Fitting an antibody to a DUF86 domain protein, one swap at a time

The target is a DUF86 domain-containing protein from Spirosoma, and the sequence used here may be just one domain of it. The binder is an antibody Fv, a heavy chain variable domain (HC) paired with a light chain one (LC). Structures and outcomes alike are computed: each swap was judged by how a structure prediction model scored the resulting interface, not by an experiment. Whether any of these designs really binds is unknown.

The target: MPPAPKTNLVYCLRIPEALEKVELYVKGYDDPFAFFNANDQKNFNACLLQLLHIGEQVNRLGERTRQLAPAIPWLDIKGLRNLIAHDYVGVDKFIVFNTIRISLPVFKQQLEQLIRDGLITGAFALTDYNLSKESNFYRHIDFSSIH

The starting design, HC then LC: VH: EVQLVESGGGLIQPGGSLRLSCAASGLGFLFYRISWVRQAPGKGLEWVSVIYDSGNIGYADSVKGRFTISRDNSKNTLYLQMNSLRAEDTAVYYCARRGLTRESWGQGTLVTVSS VL: DIQMTQSPSSLSASVGDRVTITCQASQDIYGILNWYQQKPGKAPKLLIYDADILQTGVPSRFSGSGSGTDFTFTISSLQPEDIATYYCQQRLILSSTFGQGTRLEIK

The two are predicted to dock like this:
């Protein structure tokens, strides 16, 4: 079976990087209003940008790649780019706060497993994965937790 | 769009128990909350409970300890378990779902608590 | 437990009038206030959320404003189809309270 195109592995790798950033930006905030107002709303706005970016990466994934992990809630995530880009002023802040703190860490684990499974089965080329580890783009992802 | 259908209402005696269901089409697993809101006949709206996709739950003081909200993801269904029912719990019970930018309401189900 | 005091409890106005309904919270609710319209026998319909954000599909004659504890809902030019009961709702992350409602009628 030929490996998935290099662009699908890249799209998959960008998601855990973004999720690590979201985790960093919300870390230590148990009070939603403290989070919303943190650093002149920089933390909240940075999280929205990362969610938009995640939605964009999922929108670019091929169906073959998504079928490697059918339990991931792909439809919920595909909609994020458009919802945030078109309605960002009206985005429900409490839903964002609860989801990024509690629900998204599970999604990160599922995505890391997808990448790992793709490497084991050859859907992703290990040489492409190792080359990605040398990129200056990935500053937060823990590659050792994946492969 | 998300469609919500409540069921499980009926006539029950004080002290009894009843379980309401909210069946959702298109609910999904992330980026939502669902609330129960009730309205006694001829009266205003009263918030009862909320559950987020994260599992965080809130209750109105009037129902704490007697009502339990829960979700069965495999059935796309929310439940409200109502115990130790009182006459003042008589109301139409609505479920309402809020996504990131949109809100949907069900049609309501009537609960009557009387001897 | 946050109390929401809505005024007036009922209101009559003519078509074309500017209508104003107010809502006061017993403590700061950080602008997390919704306005609902409810017609007899129907579920409530969200008009405005977070004090001043108009829900998609809601006519622009509806508006909201306010901060802290004091909030205002306005219909700029009353239409016959606006006959309804209106509710404010404070909506913190795990708690919520509705105002008692304002019944709006056409003279």
């Amino acid at each position: 079976m030929p490996p998935a195109p290099k662009t699908n592995l890249v799209y998959c790798l960008r998601i855990p990087e973004a999720l690590e950033k979201v985790e960093l930006y919300v870390k230590g905030y148990d009070d939603p209003f403290a989070f919303f107002n943190a650093n002149d709303q920089k933390n909240f706005n940075a999280c929205l940008l990362q969610l938009l970016h995640i939605g964009e990466q999922v929108n670019r994934l091929g169906e073959r790649t998504r079928q490697l992990a059918p339990a991931i809630p792909w439809l919920d995530i595909k909609g994020l780019r458009n919802l945030i880009a078109h309605d960002y002023v009206g985005v429900d802040k409490f839903i964002v706060f609860n989801t990024i703190r509690i629900s998204l860490p599970v999604f990160k684990q599922q995505l890391e497993q997808l990448i790992r499974d793709g490497l084991i089965t050859g859907a992703f080329a290990l040489t492409d994965y190792n080359l990605s580890k040398e990129s200056n783009f990935y500053r937060h992802i823990d590659f050792s937790s994946i492969h | 769009e998300v469609q919500l259908v409540e069921s499980g209402g009926g006539l029950i005696q004080p002290g009894g128990s009843l379980r309401l269901s909210c069946a959702a089409s298109g609910l999904g697993f992330l980026f939502y909350r669902i609330s129960w809101v009730r309205q006694a006949p001829g009266k205003g709206l009263e918030w009862v409970s909320v559950i987020y996709d994260s599992g965080n739950i809130g209750y109105a003081d009037s129902v704490k300890g007697r009502f339990t909200i829960s979700r069965d993801n495999s059935k796309n269904t929310l439940y409200l378990q109502m115990n130790s029912l009182r006459a003042e719990d008589t109301a139409v019970y609505y479920c309402a779902r809020r996504g990131l930018t949109r809100e949907s309401w069900g049609q309501g189900t009537l609960v009557t608590v009387s001897s | 437990d946050i109390q929401m005091t809505q005024s007036p409890s009922s209101l009559s106005a003519s078509v074309g009038d500017r209508v104003t309904i107010t809502c006061q919270a017993s403590q700061d609710i950080y602008g997390i206030l919704n306005w609902y319209q409810q017609k007899p026998g129907k579920a409530p319909k969200l008009l405005i959320y977070d004090a001043d954000i108009l829900q998609t599909g809601v006519p622009s004659r509806f508006s909201g404003s306010g901060s802290g504890t004091d909030f205002t809902f306005t219909i700029s030019s009353l239409q016959p189809e606006d006959i309804a009961t209106y509710y404010c709702q404070q909506r913190l992350i795990l708690s919520s309270t509705f105002g008692q409602g304002t019944r709006l009628e056409i003279k």

Residues are numbered sequentially along each chain, not by an antibody scheme. In the starting model, the binder sits on a mostly helical surface. CDR-H1 lies along the target's Pro73, Asp76, Ile77 and Leu80, with HC Phe31 reaching in among Leu51, Leu80, Ile95 and Thr99. CDR-H2 covers the target's Phe94, Ile95 and Asn98. HC Arg33 and HC Arg98 both form salt bridges with the target's Asp92. The light chain covers the target's Pro32, Phe33, Phe94 and Phe97, and reaches Val89 and Gly90 from another side. Each mutant below is compared with the working design, meaning the best one so far.

The first mutant carries two swaps, HC p.Phe31His in CDR-H1 and LC p.Ile53Asp in CDR-L2. Phe31 touches the target's Leu51, Leu80, Ile95 and Thr99, while Ile53 rests on Val89 and Gly90. Compared with the working design, the pair is predicted to reduce affinity for the target by a large margin, so the starting design stays. The model can't settle on a placement for either new side chain. Both swaps put a more polar group where a greasy one sat, which may be the trouble, but the pair can't say which matters more.

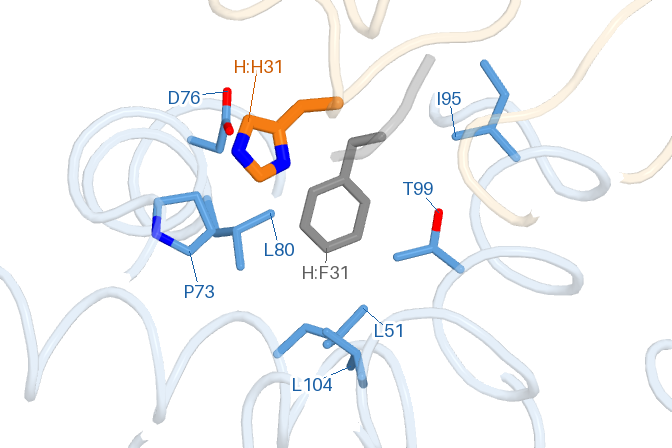
HC p.Phe31His, laid onto the earlier design's pose, near the target's Leu51, Leu80, Ile95 and Thr99; the old side chain is gray, the new one orange and the target's residues blue. The close-ups each come from a single predicted structure, whose polar contacts are dashed; a bond that most other predictions lack is treated as absent in the text.

Next is LC p.Leu92Asn in CDR-L3. Leu92 rests on the target's Phe33. In the model, this change seems to help, and it is carried forward. Asn92 still touches Phe33, and HC Ser54 loses its contact with the target's Asn98, though not its hydrogen bond there. Nothing in these contacts explains the gain.

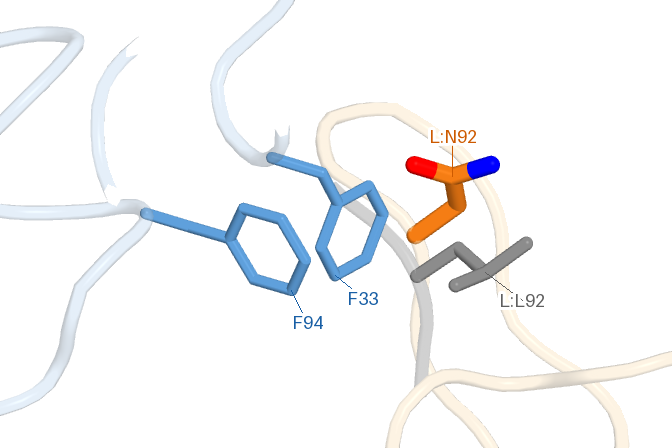
LC p.Leu92Asn beside the target's Phe33 and Phe94.

HC p.Thr101His changes CDR-H3, where Thr101 touches the target's Leu83, Asp87 and Val91. With the working design as the baseline, the swap is predicted to keep affinity about level, and it is not adopted. His101 holds all three contacts, adds Gly90, and its side chain hydrogen-bonds to the backbone of Leu83. The extra bond apparently buys little, perhaps because a polar side chain also gives up contact with water to make it.

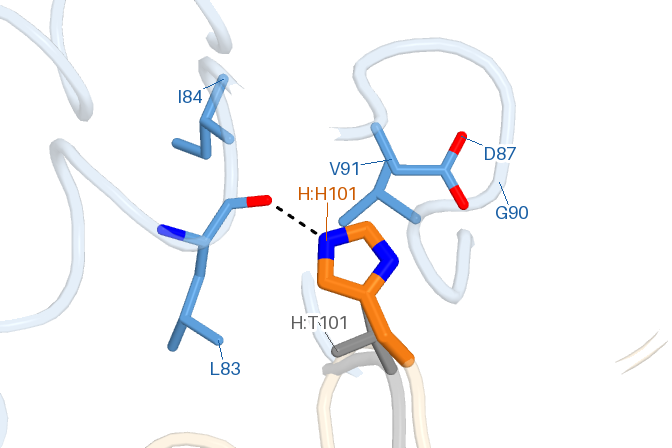
HC p.Thr101His near the target's Leu83, Asp87, Gly90 and Val91.

Two swaps come together in the next mutant: HC p.Phe29Lys in CDR-H1 and LC p.Ile93Tyr in CDR-L3. Phe29 rests on the target's Pro73, and its backbone hydrogen-bonds to Asp76. Ile93 touches Pro32, Phe94 and Phe97. Introduced together, they are predicted to improve binding to the target, and both are carried forward. Lys29 keeps the contacts Phe29 had. Tyr93 keeps its three and adds Asn98, with a hydrogen bond to it. HC Phe31 shifts toward the target's Asp76 and Ile77 and away from Ile95, while HC Asp53 loses a hydrogen bond to Thr99. Tyrosine can offer both an aromatic ring and a polar hydroxyl here, a likely contributor, but the gain belongs to the pair.

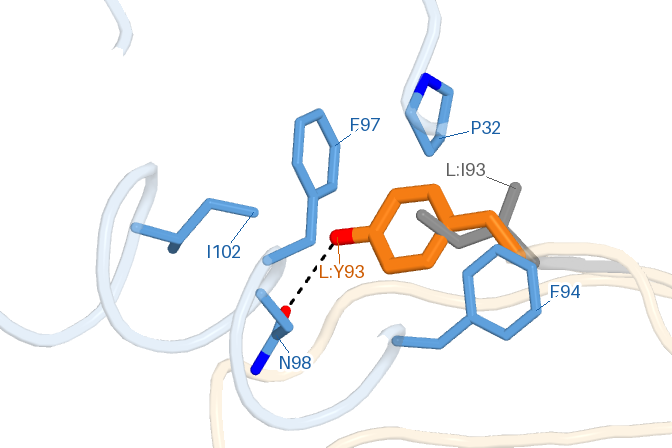
LC p.Ile93Tyr among the target's Pro32, Phe94, Phe97 and Asn98.

HC p.Tyr52Trp swaps one aromatic for a larger one in CDR-H2. Tyr52 touches the target's Phe94, Ile95 and Asn98. Compared with the working design, the swap is predicted to reduce affinity sharply, and it is dropped. Trp52 touches the same three residues; the losses lie elsewhere. HC Arg98 loses its salt bridge with Asp92, and HC Asp53 its hydrogen bond to Ser103. The added bulk may push neighboring parts of the interface out of place.

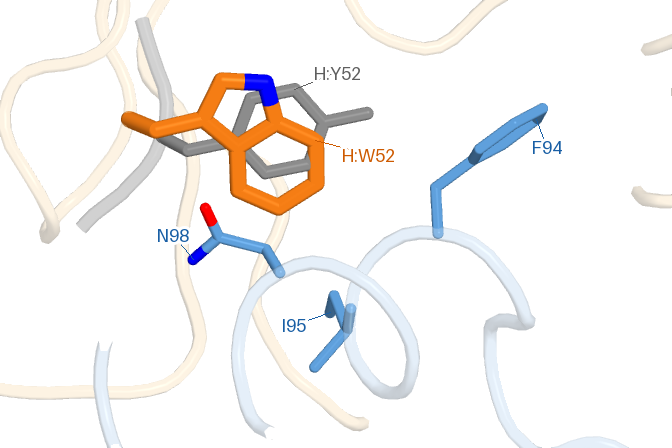
HC p.Tyr52Trp with the target's Phe94, Ile95 and Asn98.

The next mutant pairs HC p.Phe31Thr with HC p.Arg98Leu, in CDR-H3. Phe31 now touches the target's Asp76, Ile77, Leu80 and Thr99; Arg98 forms a salt bridge with Asp92 and rests on Ile95. In the model, this change seems to hurt badly, and the working design stands. The whole pose shifts, neither new residue keeps a steady contact, and HC Lys29 loses both Pro73 and its backbone bond to Asp76. Leucine has no charge to answer Asp92 and threonine is much smaller than phenylalanine, so either could be to blame.

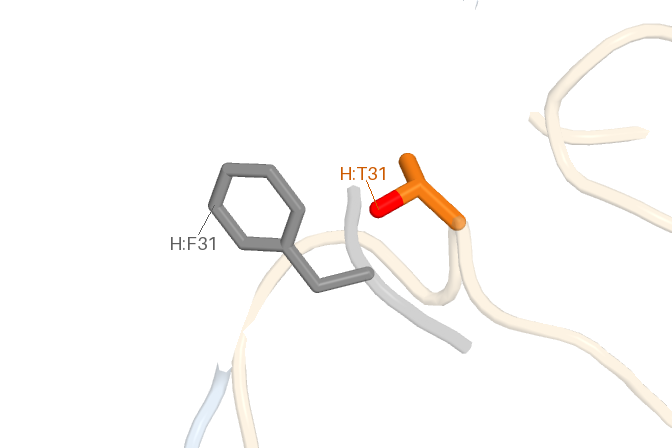
HC p.Phe31Thr, with the old binder laid onto the new pose; no target residue is close enough to be drawn.

HC p.Arg98Tyr comes with LC p.Tyr93Ile. Arg98 has its salt bridge to the target's Asp92, and Tyr93 its aromatic contacts and hydrogen bond to Asn98. With the working design as the baseline, the pair is predicted to lower affinity greatly, and neither swap is kept. Tyr98 only grazes Asp92 and Ile95. Ile93 still touches Pro32, Phe94, Phe97 and Asn98, but without the hydrogen bond. LC Arg91 forms a new salt bridge with Asp92, which evidently doesn't make up for the rest. Losing the positive charge at HC 98 is a plausible cause, though the swaps aren't separated.

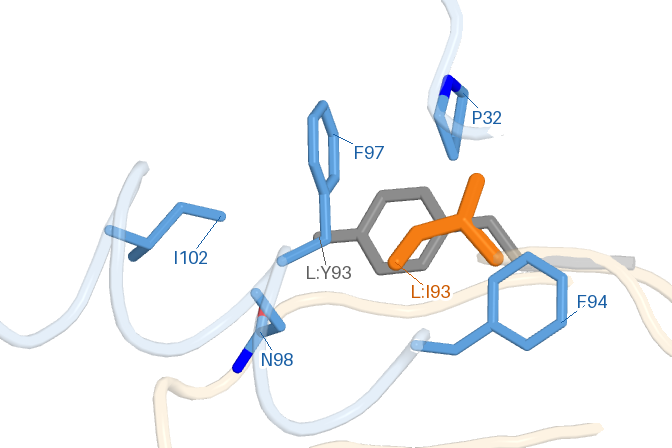
LC p.Tyr93Ile among the target's Pro32, Phe94, Phe97 and Asn98.

HC p.Asp53Asn in CDR-H2 is joined by HC p.Thr101Ile. Asp53 hydrogen-bonds to the target's Asn98 and Ser103, and Thr101 touches Asp87 and Val91. Introduced into this binder, the two are predicted to impair binding, and the working design is unchanged. Asn53 keeps the bond to Ser103 but not the one to Asn98. Ile101 holds its contacts and adds Gly90. Farther off, LC Asp50 loses a salt bridge with Lys93. The missing hydrogen bond may account for part of the drop.

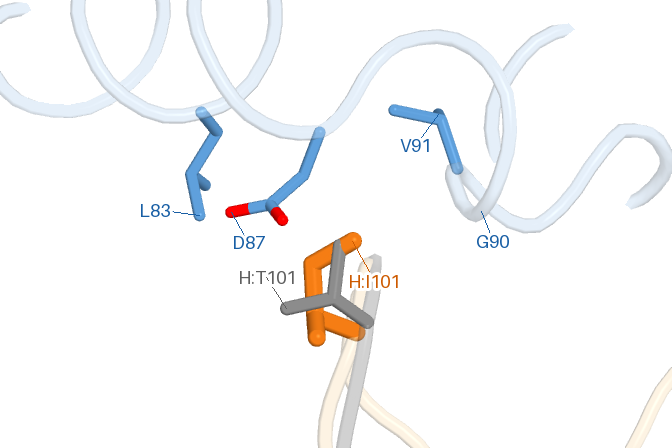
HC p.Thr101Ile near the target's Leu83, Asp87, Gly90 and Val91.

HC p.Phe31Ile is tried with LC p.Asn92Arg. Phe31 touches the target's Asp76, Ile77, Leu80 and Thr99, and Asn92 rests on Phe33. Compared with the working design, the pair is predicted to reduce affinity by a wide margin, and it goes no further. The model gives no dependable position for either residue. Isoleucine is greasy but lacks phenylalanine's flat ring, which may matter; the arginine could equally be at fault.

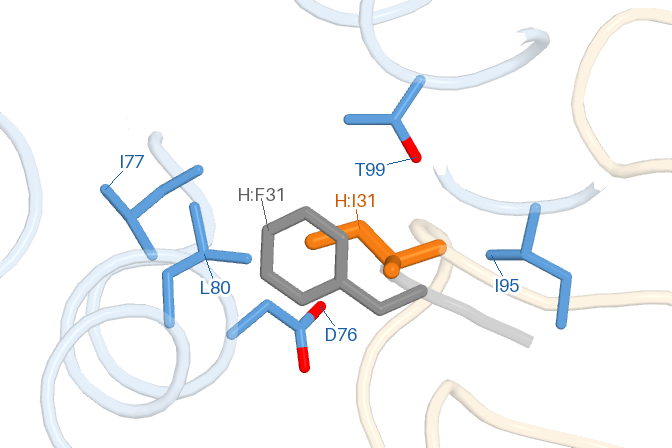
HC p.Phe31Ile near the target's Asp76, Ile77, Leu80, Ile95 and Thr99.

HC p.Leu30Asn stands alone, in CDR-H1. Leu30 rests on the target's Pro73, Asp76 and Ile77, and its backbone hydrogen-bonds to Asp76. In the model, this change seems to hurt a great deal, and Leu30 stays. Asn30 has no reliable placement. A polar amide is probably a poor stand-in for a greasy side chain beside Pro73 and Ile77.

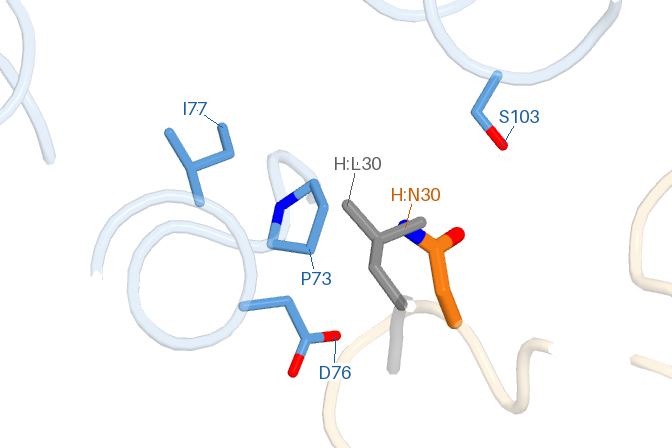
HC p.Leu30Asn near the target's Pro73, Asp76, Ile77 and Ser103.

LC p.Ile29Val, in CDR-L1, arrives with LC p.Tyr93Glu. Ile29 only brushes the target's Phe33, whereas Tyr93 touches Pro32, Phe94, Phe97 and Asn98. With the working design as the baseline, the pair is predicted to lower affinity severely, and both swaps are dropped. Neither new residue holds a steady contact, and HC Phe31 comes away from Asp76 and Ile77. A negative charge suits that greasy, aromatic patch badly, so the glutamate is the likelier culprit, though this isn't isolated.

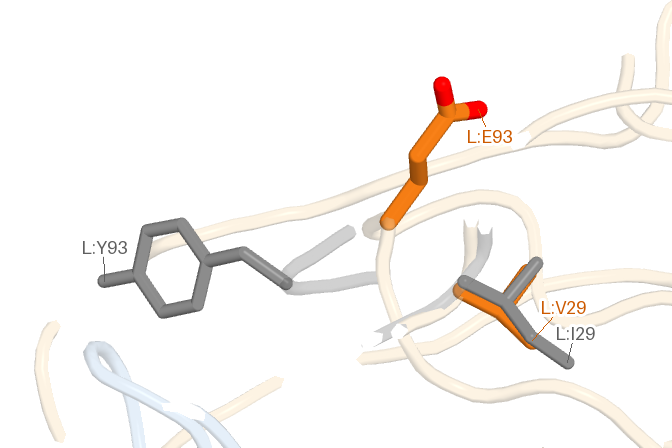
LC p.Tyr93Glu and LC p.Ile29Val, with the old binder laid onto the new pose; no target residue is close enough to be drawn.

HC p.Thr101Arg is combined with LC p.Asn92Met. Thr101 touches the target's Asp87 and Val91, and Asn92 rests on Phe33. Introduced together, they are predicted to impair binding strongly, so the working design holds. Arg101 does form a salt bridge with Asp87, and Met92 stays on Phe33. But HC Arg98 loses its salt bridge with Asp92, and HC Asp53 its bond to Ser103. One charge pair may simply have been traded for another, at a cost.

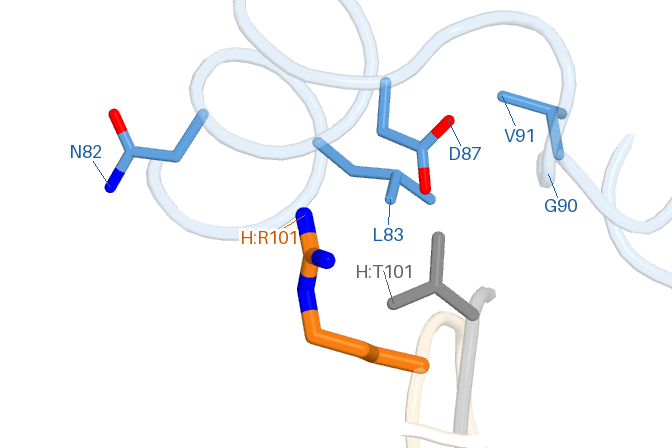
HC p.Thr101Arg near the target's Asn82, Leu83, Asp87, Gly90 and Val91.

LC p.Ile53Met and LC p.Tyr93Ala come as a pair. Ile53 rests on the target's Val89, and Tyr93 makes its usual contacts and its hydrogen bond to Asn98. Compared with the working design, the mutant is predicted to reduce affinity heavily, and it is set aside. Neither new side chain can be placed with confidence. Alanine has neither the ring nor the hydroxyl of Tyr93, a probable part of the loss.

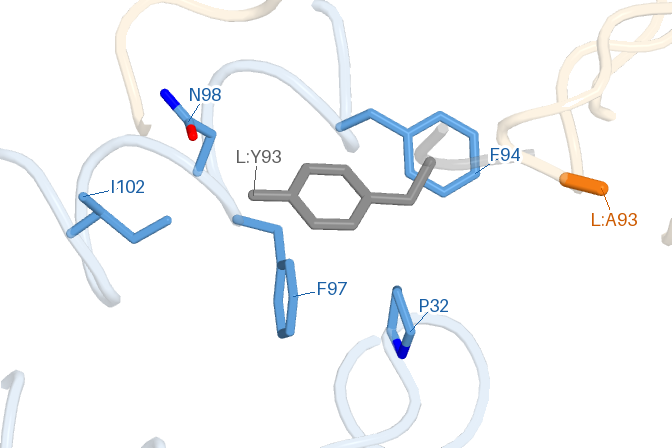
LC p.Tyr93Ala, laid onto the earlier design's pose, near the target's Pro32, Phe94, Phe97 and Asn98.

HC p.Asn56Leu, in CDR-H2, is paired with LC p.Tyr49Asn, a framework position. Asn56 touches the target's Ile102; Tyr49 rests on Gly90, and its side chain hydrogen-bonds to that residue's backbone. In the model, this change seems to help, and both swaps are carried forward. Leu56 stays on Ile102, while Asn49 barely reaches Gly90. HC Arg98 now makes a side-chain hydrogen bond to Gly90's backbone. Leucine is a better match for greasy Ile102, which may contribute, but the credit can't be divided.

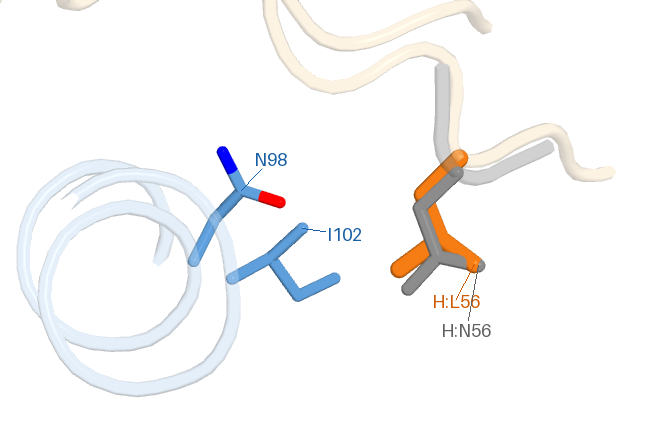
HC p.Asn56Leu beside the target's Asn98 and Ile102.

HC p.Thr101Val returns to CDR-H3, where Thr101 touches the target's Asp87 and Val91. With the working design as the baseline, the swap is predicted to keep affinity about where it was, and Thr101 remains. Val101 adds a contact with Leu83, as does HC Leu100. The two side chains are close in size, which fits so small an effect.

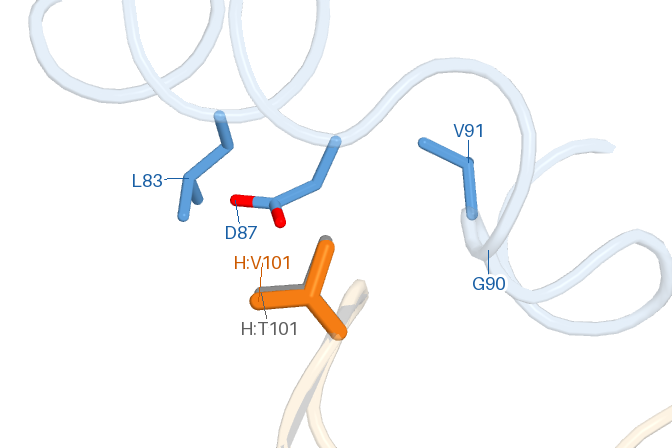
HC p.Thr101Val near the target's Leu83, Asp87, Gly90 and Val91.

HC p.Phe31Gly removes a whole side chain and changes nothing else. Phe31 touches the target's Asp76, Ile77, Leu80 and Thr99. Introduced into this binder, the swap is predicted to impair binding drastically, and Phe31 stays. Gly31 just skims Ile95 and Thr99, and HC Leu30 loses Pro73. With no side chain, glycine can't fill the space the ring occupied.

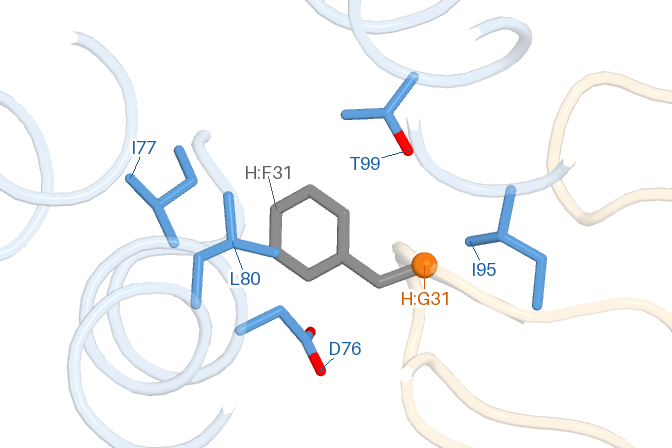
HC p.Phe31Gly near the target's Asp76, Ile77, Leu80, Ile95 and Thr99.

HC p.Phe31Asn comes with LC p.Ile29Glu. Phe31 has the same four contacts, and Ile29 brushes the target's Phe33. Compared with the working design, the pair is predicted to reduce affinity, clearly though less drastically than the glycine swap, and it is not kept. Asn31 holds Leu80 and hydrogen-bonds to Thr99, but Glu29 has no steady contact. HC Arg33 loses its salt bridge with Asp92, and HC Leu30 its backbone bond to Asp76. The new hydrogen bond probably can't replace the greasy contact given up.

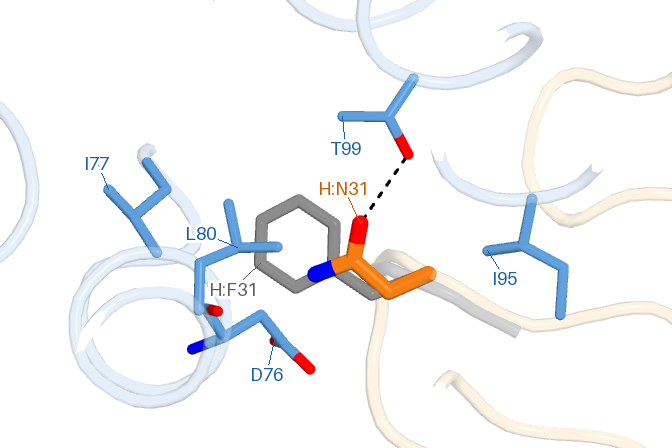
HC p.Phe31Asn near the target's Asp76, Ile77, Leu80, Ile95 and Thr99.

The best design overall is therefore the one carrying HC p.Phe29Lys, HC p.Asn56Leu, LC p.Tyr49Asn, LC p.Leu92Asn and LC p.Ile93Tyr. Its predicted improvement over the start is large.

The final design, HC then LC: VH: EVQLVESGGGLIQPGGSLRLSCAASGLGKLFYRISWVRQAPGKGLEWVSVIYDSGLIGYADSVKGRFTISRDNSKNTLYLQMNSLRAEDTAVYYCARRGLTRESWGQGTLVTVSS VL: DIQMTQSPSSLSASVGDRVTITCQASQDIYGILNWYQQKPGKAPKLLINDADILQTGVPSRFSGSGSGTDFTFTISSLQPEDIATYYCQQRNYLSSTFGQGTRLEIK

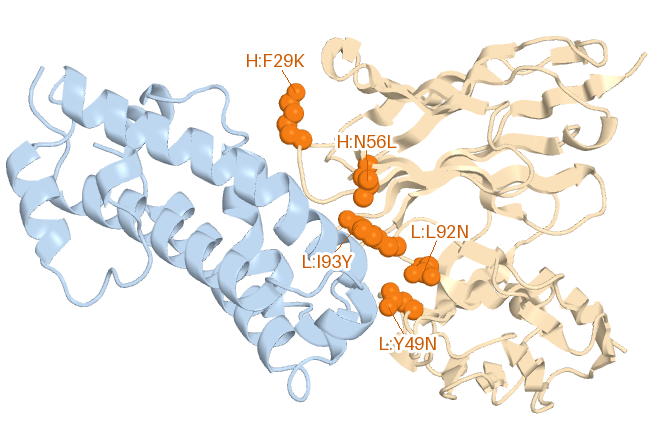
The whole final complex, with the target pale blue, the binder pale orange and the side chains that differ from the start shown as orange spheres.

What does this target want from a binder, as far as the predictions go? They favor a large aromatic side chain at HC 31, against the target's Ile77 and Leu80. Every replacement tried there scored worse, and glycine did so alone. They favor a greasy leucine at HC 30, beside Pro73 and Ile77, and tyrosine rather than bulkier tryptophan at HC 52.

At HC 98 they favor arginine facing Asp92. Both replacements came with other swaps, but the salt bridge was also missing in two other poor mutants. At LC 93 they favor tyrosine, which meets the aromatic patch and bonds to Asn98; isoleucine, glutamate and alanine all fell in losing pairs. Asparagine at LC 92 helped by itself, for reasons the contacts don't show. Leucine at HC 56 and lysine at HC 29 each appeared only in a winning pair, so their own worth is unsettled.

HC 101 is more forgiving: histidine and valine changed little, though isoleucine and arginine sat in losing pairs. The predictions advise against shrinking HC 31, putting a polar residue at HC 30, or placing a negative charge at LC 93. They also suggest checking the whole interface after a swap, since tryptophan at HC 52 kept every contact of its own and still scored far worse.